The site on this target, a Transposase IS200-like domain-containing protein from Desulfobacterales, poses a mixed chemical problem. It combines the edge of a β-sheet, whose backbone offers hydrogen bonds, with a surface where aliphatic and aromatic side chains lie among histidines and charged groups. A binder has to cover the nonpolar parts without stranding the polar ones. All structures and binding outcomes here come from computational prediction, and none has been measured.

Target sequence: MKYERALALQKLGRDPEGIHVQLKYHLAWNVRHRMSVFNPINDFISFAHDAFLLCSEKVNGFVELLYLAPDHVHLYIESDGELSVEEIIRRVKRFSNNAILEKYSFLREKLVKDTEIWDEAYFVETVG

Starting sequence of the 64-residue minibinder: QIYFQITVNRPRFPGIISENVREMAEYAEEEGAVLVDEDGNEITPEEAEEILKKGRASIPVVPR

In silico complex, binder last:
Amino acid sequence: MKYERALALQKLGRDPEGIHVQLKYHLAWNVRHRMSVFNPINDFISFAHDAFLLCSEKVNGFVELLYLAPDHVHLYIESDGELSVEEIIRRVKRFSNNAILEKYSFLREKLVKDTEIWDEAYFVETVG
Amino acid sequence: QIYFQITVNRPRFPGIISENVREMAEYAEEEGAVLVDEDGNEITPEEAEEILKKGRASIPVVPR
């Protein structure tokens, strides 16, 4: 870490624009009501992983590590600083929710009307 | 059939890899499930960490 910072500062002196952003977050949130969404759905986890990895395009970020647990998500993502962490989380949750429910529409029967798969609360910390 | 999965694209966080693999292994034990490599062979949590530390890798948990 200290050596990477020193190298980044050296590059900053050579970059005519002088703008360098390195933001890394650990994000986590629960499935609503801690409901487990796996097992009766053959390819759900594989599909959900793909959907979350595609979310990097929606927030112009890079997914370092993704862990889909039975009732929660851990997402470690690098950001360019253009979006707030709140906006990153909102976009990731919305995109993944919509993709999953479009493919596995039977899950709508398990949800309270007008709710999403994901709980509204979230956890965030910087990594680094 | 996959119960849960961890994916690492760039292994810059070895302590975080260990932490998430430990949690995943605990869930696997509770479900009577196992961690597997890309060939479907059962692996230990330690083997899963070594695979994930190479990056661009995924470790799923599947039923026995």
């Amino acid at each position: 870490m200290k050596y990477e910072r020193a190298l980044a500062l050296q590059k900053l002196g050579r970059d005519p624009e002088g703008i360098h952003v390195q933001l890394k977050y650990h994000l986590a949130w629960n499935v609503r009501h801690r409901m487990s969404v796996f097992n009766p759905i053959n390819d759900f986890i594989s599909f959900a992983h793909d959907a979350f990895l595609l979310c990097s395009e929606k927030v112009n970020g890079f997914v370092e590590l993704l862990y889909l647990a039975p009732d929660h998500v851990h997402l470690y993502i690098e950001s360019d600083g253009e979006l707030s962490v709140e906006e990153i989380i909102r976009r990731v949750k919305r995109f993944s929710n919509n993709a999953i429910l479009e493919k596995y529409s039977f899950l709508r029967e398990k949800l309270v009307k007008d709710t999403e798969i994901w709980d509204e609360a979230y956890f965030v910390e910087t990594v680094g | 059939q996959i119960y849960f999965q961890i994916t690492v694209n760039r292994p810059r966080f070895p302590g975080i890899i260990s932490e998430n693999v430990r949690e995943m292994a605990e869930y696997a034990e509770e479900e009577g499930a196992v961690l597997v490599d890309e060939d479907g062979n059962e692996i230990t949590p330690e083997e899963a960490e070594e695979i994930l530390k190479k990056g661009r890798a995924s470790i799923p948990v599947v039923p026995r």

The binder's first strand pairs with the target strand running from E64 to L68. The loop that follows reaches target F62 and E78, and the binder's first helix lies across target Y67 and Y76.

## Variant 1: N9->R + R56->P

Binder N9, just past the first strand, touches target F62 and hydrogen-bonds to the backbone of V63 and E64. Binder R56, in another loop, has no stable target contact. Together the mutations raise predicted affinity, and both are carried forward.

R9 gives up the bond to target V63, keeps the backbone pairing with E64, and lies against L53, F62 and V63. Its long aliphatic stem may cover this patch better than asparagine does. P56 makes no stable contact, but an effect through loop stiffness cannot be excluded.

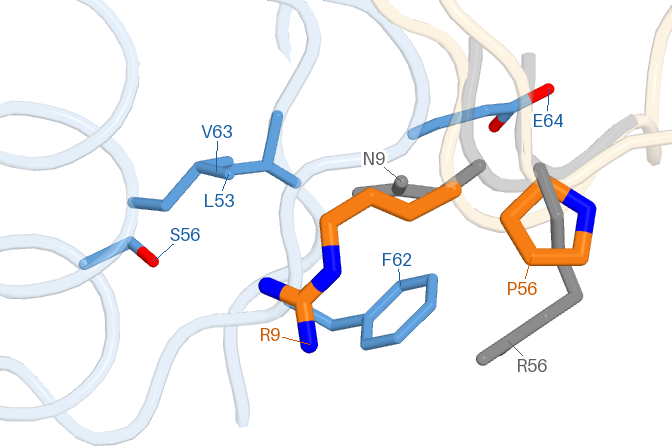
N9->R + R56->P near target L53, F62, V63 and E64, with old side chains gray, new ones orange and target residues blue. In every panel, a dashed line is a polar contact in that particular model; the text follows the consensus of the predictions, so the two can differ.

## Variant 2: I2->L

Binder I2, in the N-terminal loop, rests against I45 on a target helix. The mutation pushes predicted binding downward and is dropped.

L2 only grazes target I45 and S46. Since the two side chains are isomers, the contact probably depends on shape as well as hydrophobicity.

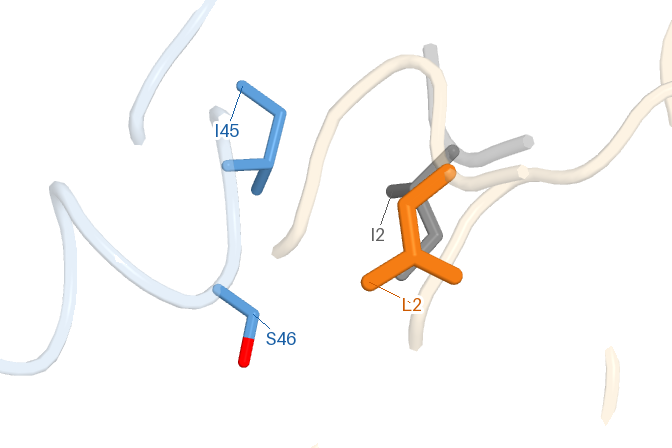
I2->L beside target I45 and S46.

## Variant 3: T7->V + I16->L

Binder T7, in the first strand, hydrogen-bonds to target H49 and pairs with the backbone of L66. Binder I16, in the first helix, contacts target E64, L65 and Y76. Predicted affinity falls below that of the best design so far, and neither mutation is kept.

V7 preserves the pairing and touches target H49, but has no hydroxyl to bond with it. L16 contacts target Y76 and V127, and binder R12 loses its salt bridge to target E78. The missing hydroxyl is a plausible cause, though it is not isolated here.

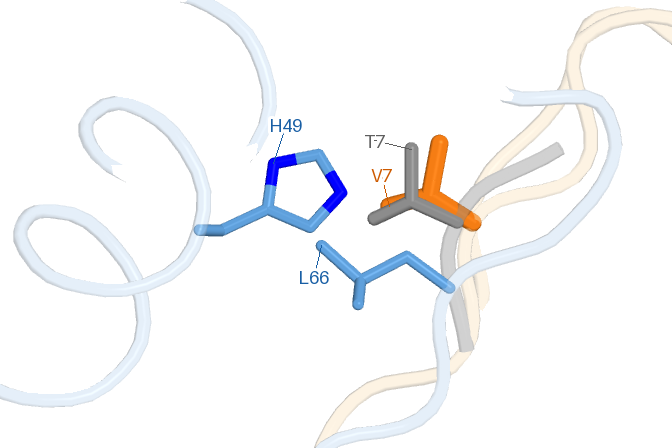
T7->V beside target H49 and L66.

## Variant 4: R9->K + E23->M

Binder R9 covers target L53, F62 and V63, while E23, in the first helix, touches target Y67 and hydrogen-bonds to H72. The double mutant looks like a large step backward in predicted binding and is discarded.

No reliable binding pose emerges, so its contacts cannot be read. Lysine keeps the charge but lacks the flat guanidinium group, and methionine removes a carboxylate. Either change could be responsible.

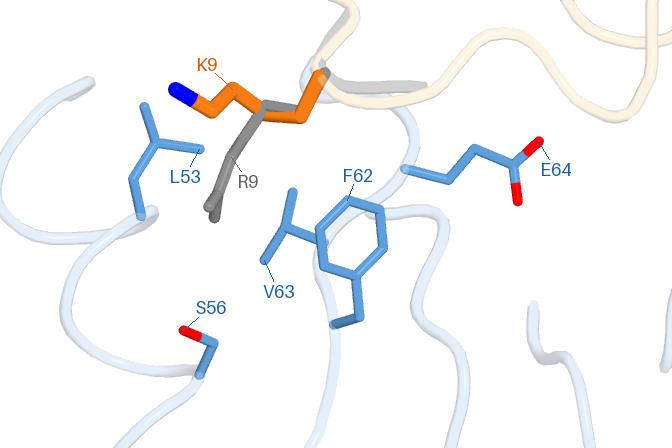
R9->K near target L53, F62, V63 and E64.

## Variant 5: E23->F

This mutation changes only binder E23, the neighbor of target Y67 and H72. It lowers predicted affinity sharply and is not kept.

The binder again has no dependable placement. Phenylalanine is bulkier and cannot make glutamate's hydrogen bond, which suggests that this position needs a polar partner for the target's rings. The same loss could account for variant 4.

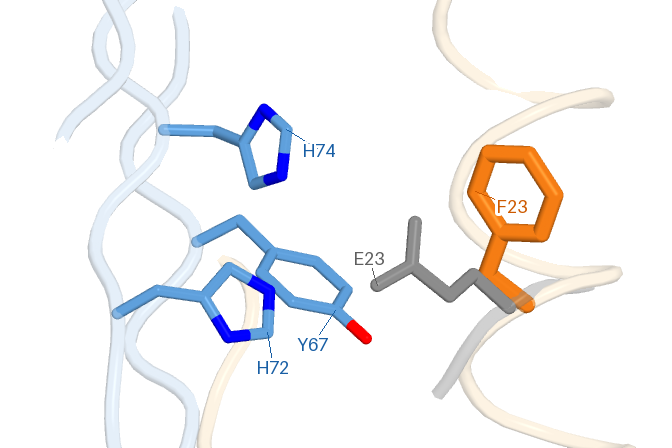
E23->F near target Y67, H72 and H74.

## Variant 6: V8->L + R9->V

Binder V8 ends the first strand against target L65, and R9 lies over target L53, F62 and V63. The pair drives predicted binding far downward and is dropped.

The pose is too uncertain to interpret. Leucine favors strands less than valine does, and valine at position 9 lacks arginine's reach, but the two effects cannot be separated.

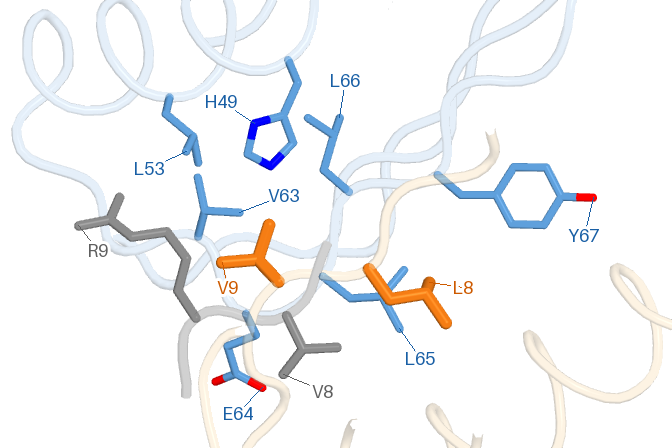
V8->L + R9->V near target L53, V63, E64 and L65.

## Variant 7: F4->K + Q5->M

In the binder's first strand, F4 contacts target P70. Binder Q5 touches target I45 and H49, and its backbone bonds to H49 and L68. Predicted affinity stands far below that of the best design so far, which is retained.

No trustworthy complex is obtained. Replacing an aromatic ring with a charge beside target P70 may be costly, although the flexible methionine could also contribute.

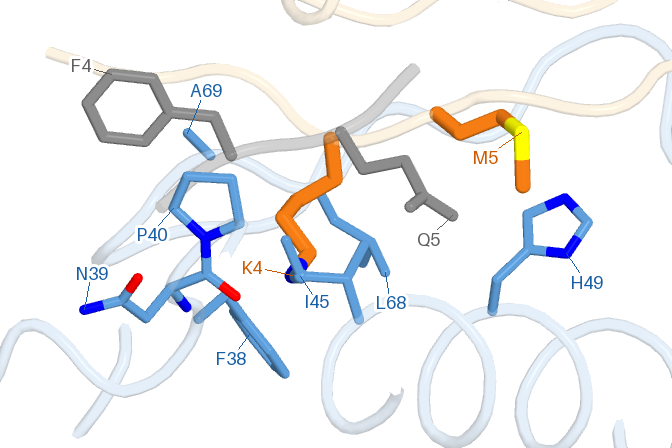
F4->K + Q5->M near target I45, H49, L68 and A69.

## Variant 8: Y3->S

Binder Y3, early in the first strand, only brushes target N39 and I45. The mutant looks like a step backward in predicted binding and is set aside.

S3 is similarly peripheral, but binder Q5 loses its contact with target I45. The tyrosine may therefore act indirectly, by steadying the strand.

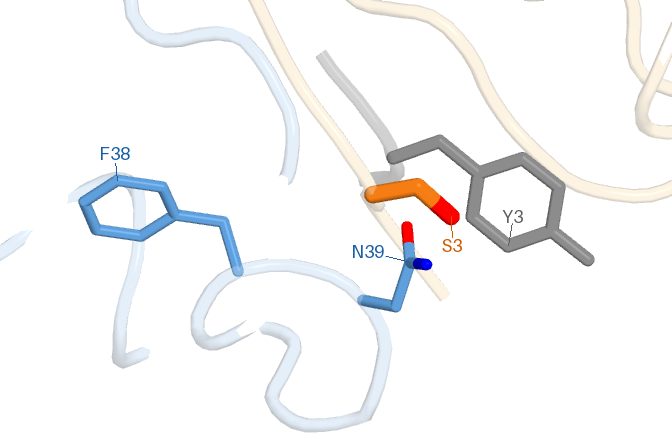
Y3->S near target F38 and N39.

## Variant 9: Q5->I + I6->L

Binder Q5 faces target I45 and H49, and its neighbor I6 faces target L65 and Y67. The mutations increase predicted affinity, and both enter the best design so far.

I5 loses the hydrogen bond to target H49 but keeps the backbone pairing with L68, and it nestles against I45, H49 and L68. L6 retains the partners of I6, and binder R10 gains a backbone bond to target E64. A β-branched, nonpolar residue at position 5 plausibly suits both the strand and its surroundings, though the credit belongs to the pair.

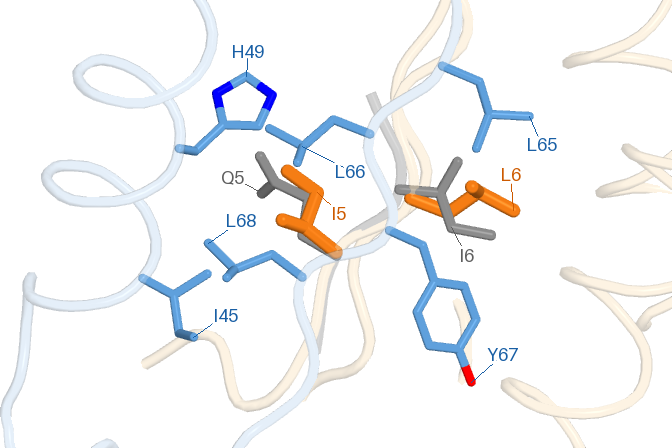
Q5->I + I6->L among target I45, H49, L65, Y67 and L68.

## Variant 10: F4->S + Y27->H

Binder F4 now covers target A69 and P70, while Y27, in the first helix, has no persistent target contact. The changes move predicted binding downward, and neither is kept.

S4 hydrogen-bonds to target Y67 and touches A69, and H27 touches Y67 and bonds to H72 and H74. However, binder R10 loses its backbone bond and salt bridge to target E64. The new polar contacts, which must compete with water, probably fail to repay this and the lost phenyl ring.

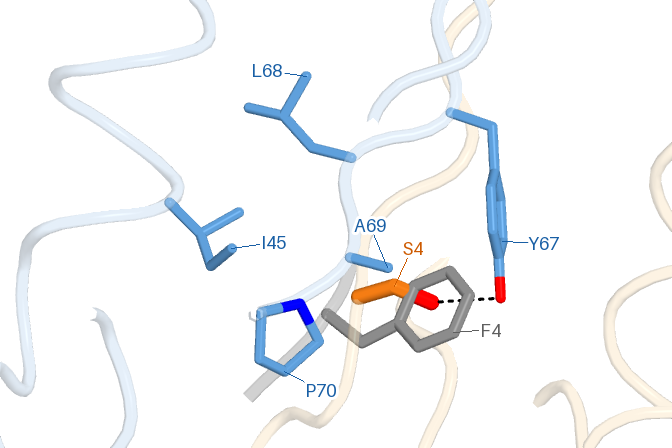
F4->S near target Y67, A69 and P70.

## Variant 11: N20->P

Binder N20, in the first helix, makes only glancing contact with target L65, Y67, H74 and Y76. Predicted affinity rises above that of the best design so far, and P20 is carried forward.

The proline ring sits against target Y67. Although proline often disrupts helices, the gain suggests that this largely aromatic patch prefers a ring it can pack with to a loosely held amide.

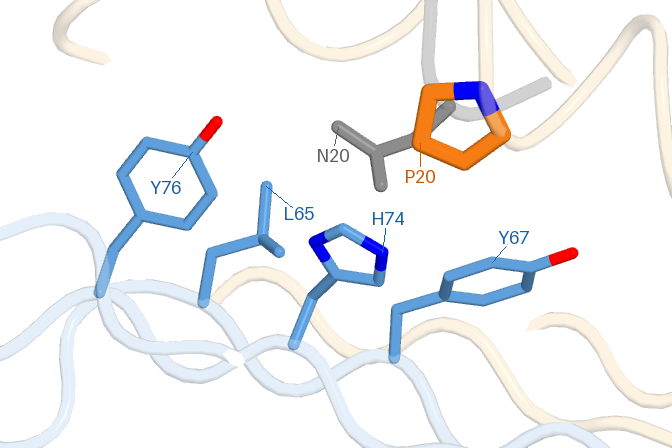
N20->P facing target L65, Y67, H74 and Y76.

## Variant 12: T7->A

Binder T7 touches and hydrogen-bonds to target H49 while pairing with the backbone of L66. The mutant looks like a major setback in predicted binding and is dropped.

The binder adopts a different pose, in which A7 merely skims target H49, E64 and L65. Valine in variant 3 kept the strand pairing, so threonine probably supplies both a useful hydroxyl and a branched shape that holds the strand in place.

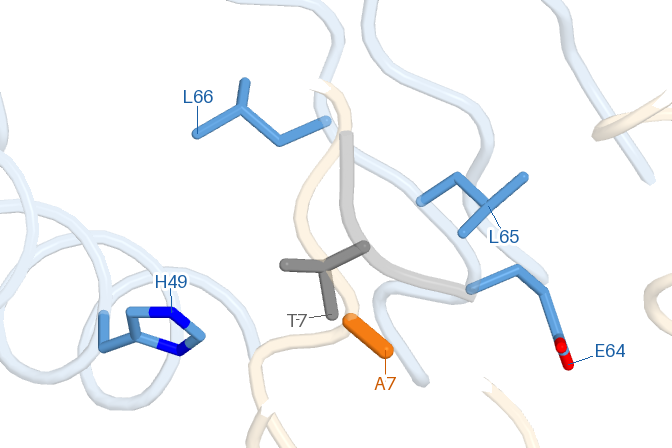
T7->A near target H49, E64, L65 and L66.

## Variant 13: E23->Q + S58->F

Binder E23 now touches and hydrogen-bonds to target Y67. Binder S58, in the third strand, lies at the fringe of target H49. The mutations greatly reduce predicted affinity and are not kept.

The pose shifts, with Q23 bonding to target Y76 and F58 meeting I45. Binder I2 loses target I45, and binder F4 loses A69 and P70. The bulky F58 may displace the N-terminal segment, or the neutral amide may anchor the helix less well than glutamate.

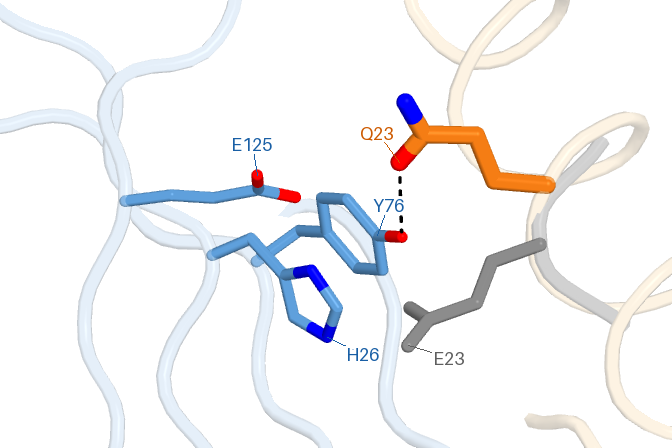
E23->Q near target H26, Y76 and E125, with the earlier binder overlaid on the variant's pose.

## Variant 14: Q1->L + S58->D

Binder Q1 lightly touches the target loop at N39 and N42, and binder S58 has similarly faint contact with target H49. The pair sends predicted binding steeply downward and is discarded.

No convincing pose is found, and the marginal contacts of the old residues do not explain so large a loss.

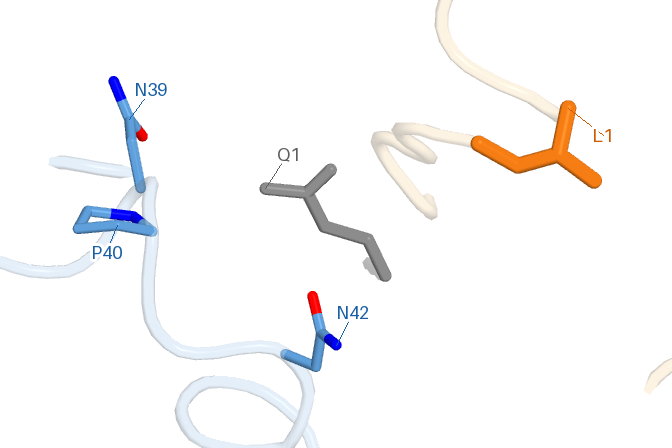
Q1->L near target N39, P40 and N42, with the variant overlaid on the earlier design's pose.

## Variant 15: L6->I + M24->T

Binder L6 contacts target L65 and Y67, and M24 reaches the same tyrosine from the first helix. Predicted affinity ends far below that of the best design so far, so L6 and M24 stay.

I6 keeps only target L65, and the shorter T24 scarcely reaches Y67. Uncovering this ring from both strand and helix is the likely cost. Isoleucine at position 6 did reach it in earlier designs that had M24, so it cannot be blamed alone.

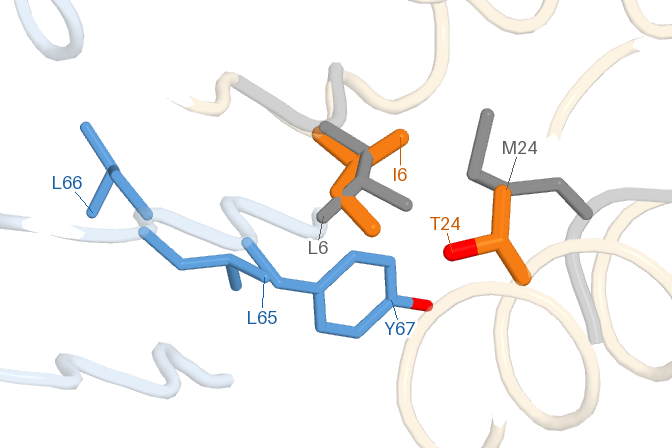
L6->I + M24->T beside target L65, L66 and Y67.

## Variant 16: I16->V + P20->Y

In the binder's first helix, I16 contacts target L65 and Y76, and P20 contacts target Y67. The double mutant looks like an improvement in predicted binding, and both mutations are kept.

Y20 spans target L65, Y67, H74 and Y76 and hydrogen-bonds to the last two. V16 retains target Y76, and binder F13 gains contacts with Y76 and V127. Tyrosine seems to match the patch by combining a broad ring with a hydroxyl, and the smaller valine may make room for it. Neither mutation is tested alone.

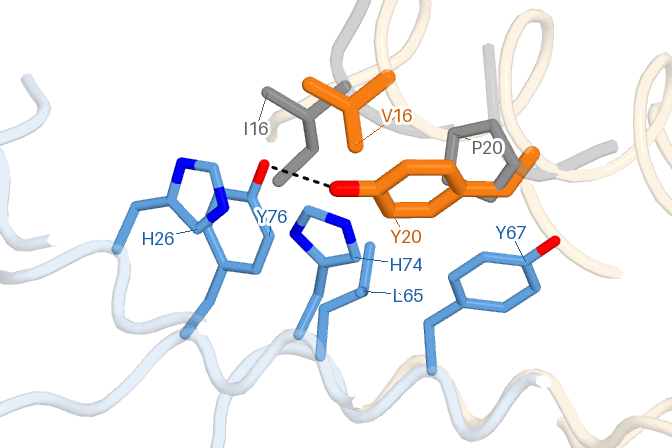
I16->V + P20->Y among target L65, Y67, H74 and Y76.

## What the target wants from a binder

Variant 16 is the best design overall, with a confidently modelled interface and far better predicted binding than the start. It carries Q5->I, I6->L, N9->R, I16->V, N20->Y and R56->P.

Final sequence: QIYFILTVRRPRFPGVISEYVREMAEYAEEEGAVLVDEDGNEITPEEAEEILKKGPASIPVVPR

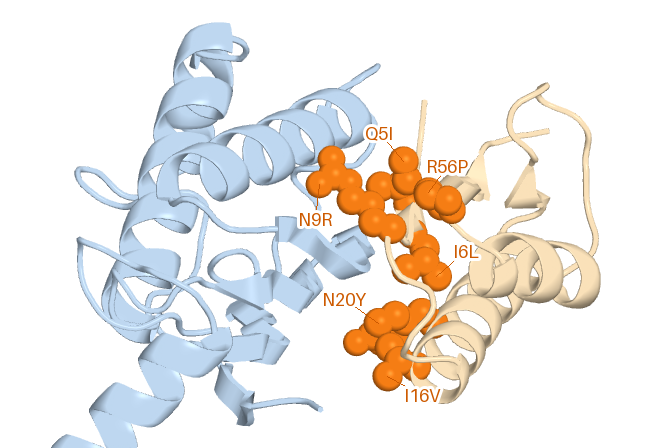
The final complex, with the target pale blue, the binder pale orange and side chains that differ from the start as orange spheres.

The predictions favor a binder strand paired with the backbone of target E64, L66 and L68. Along this segment, they favor nonpolar binder residues: I2 and I5 against target I45, F4 over A69 and P70, and L6 and V8 against L65. Binder T7 supplies a branched side chain and a hydroxyl for target H49. In the following loop, the long R9 covers target F62, while binder R10 and R12 meet the acidic patch formed by target E64 and E78.

On the binder's helix, the predictions favor a ring at position 20, best seen as tyrosine alongside V16, facing target L65, Y67, H74 and Y76. Binder E23 gives target Y67 a hydrogen-bond partner, and M24 gives it nonpolar cover.

The clearest changes to avoid, each tested alone, are alanine at binder position 7 and phenylalanine at 23, followed by leucine at 2 and serine at 3. Replacing binder F4, R9, M24 or S58 also lowers predicted binding, though only in combination with other mutations. The predictions do not favor adding hydrogen bonds at the expense of nonpolar packing and strand pairing.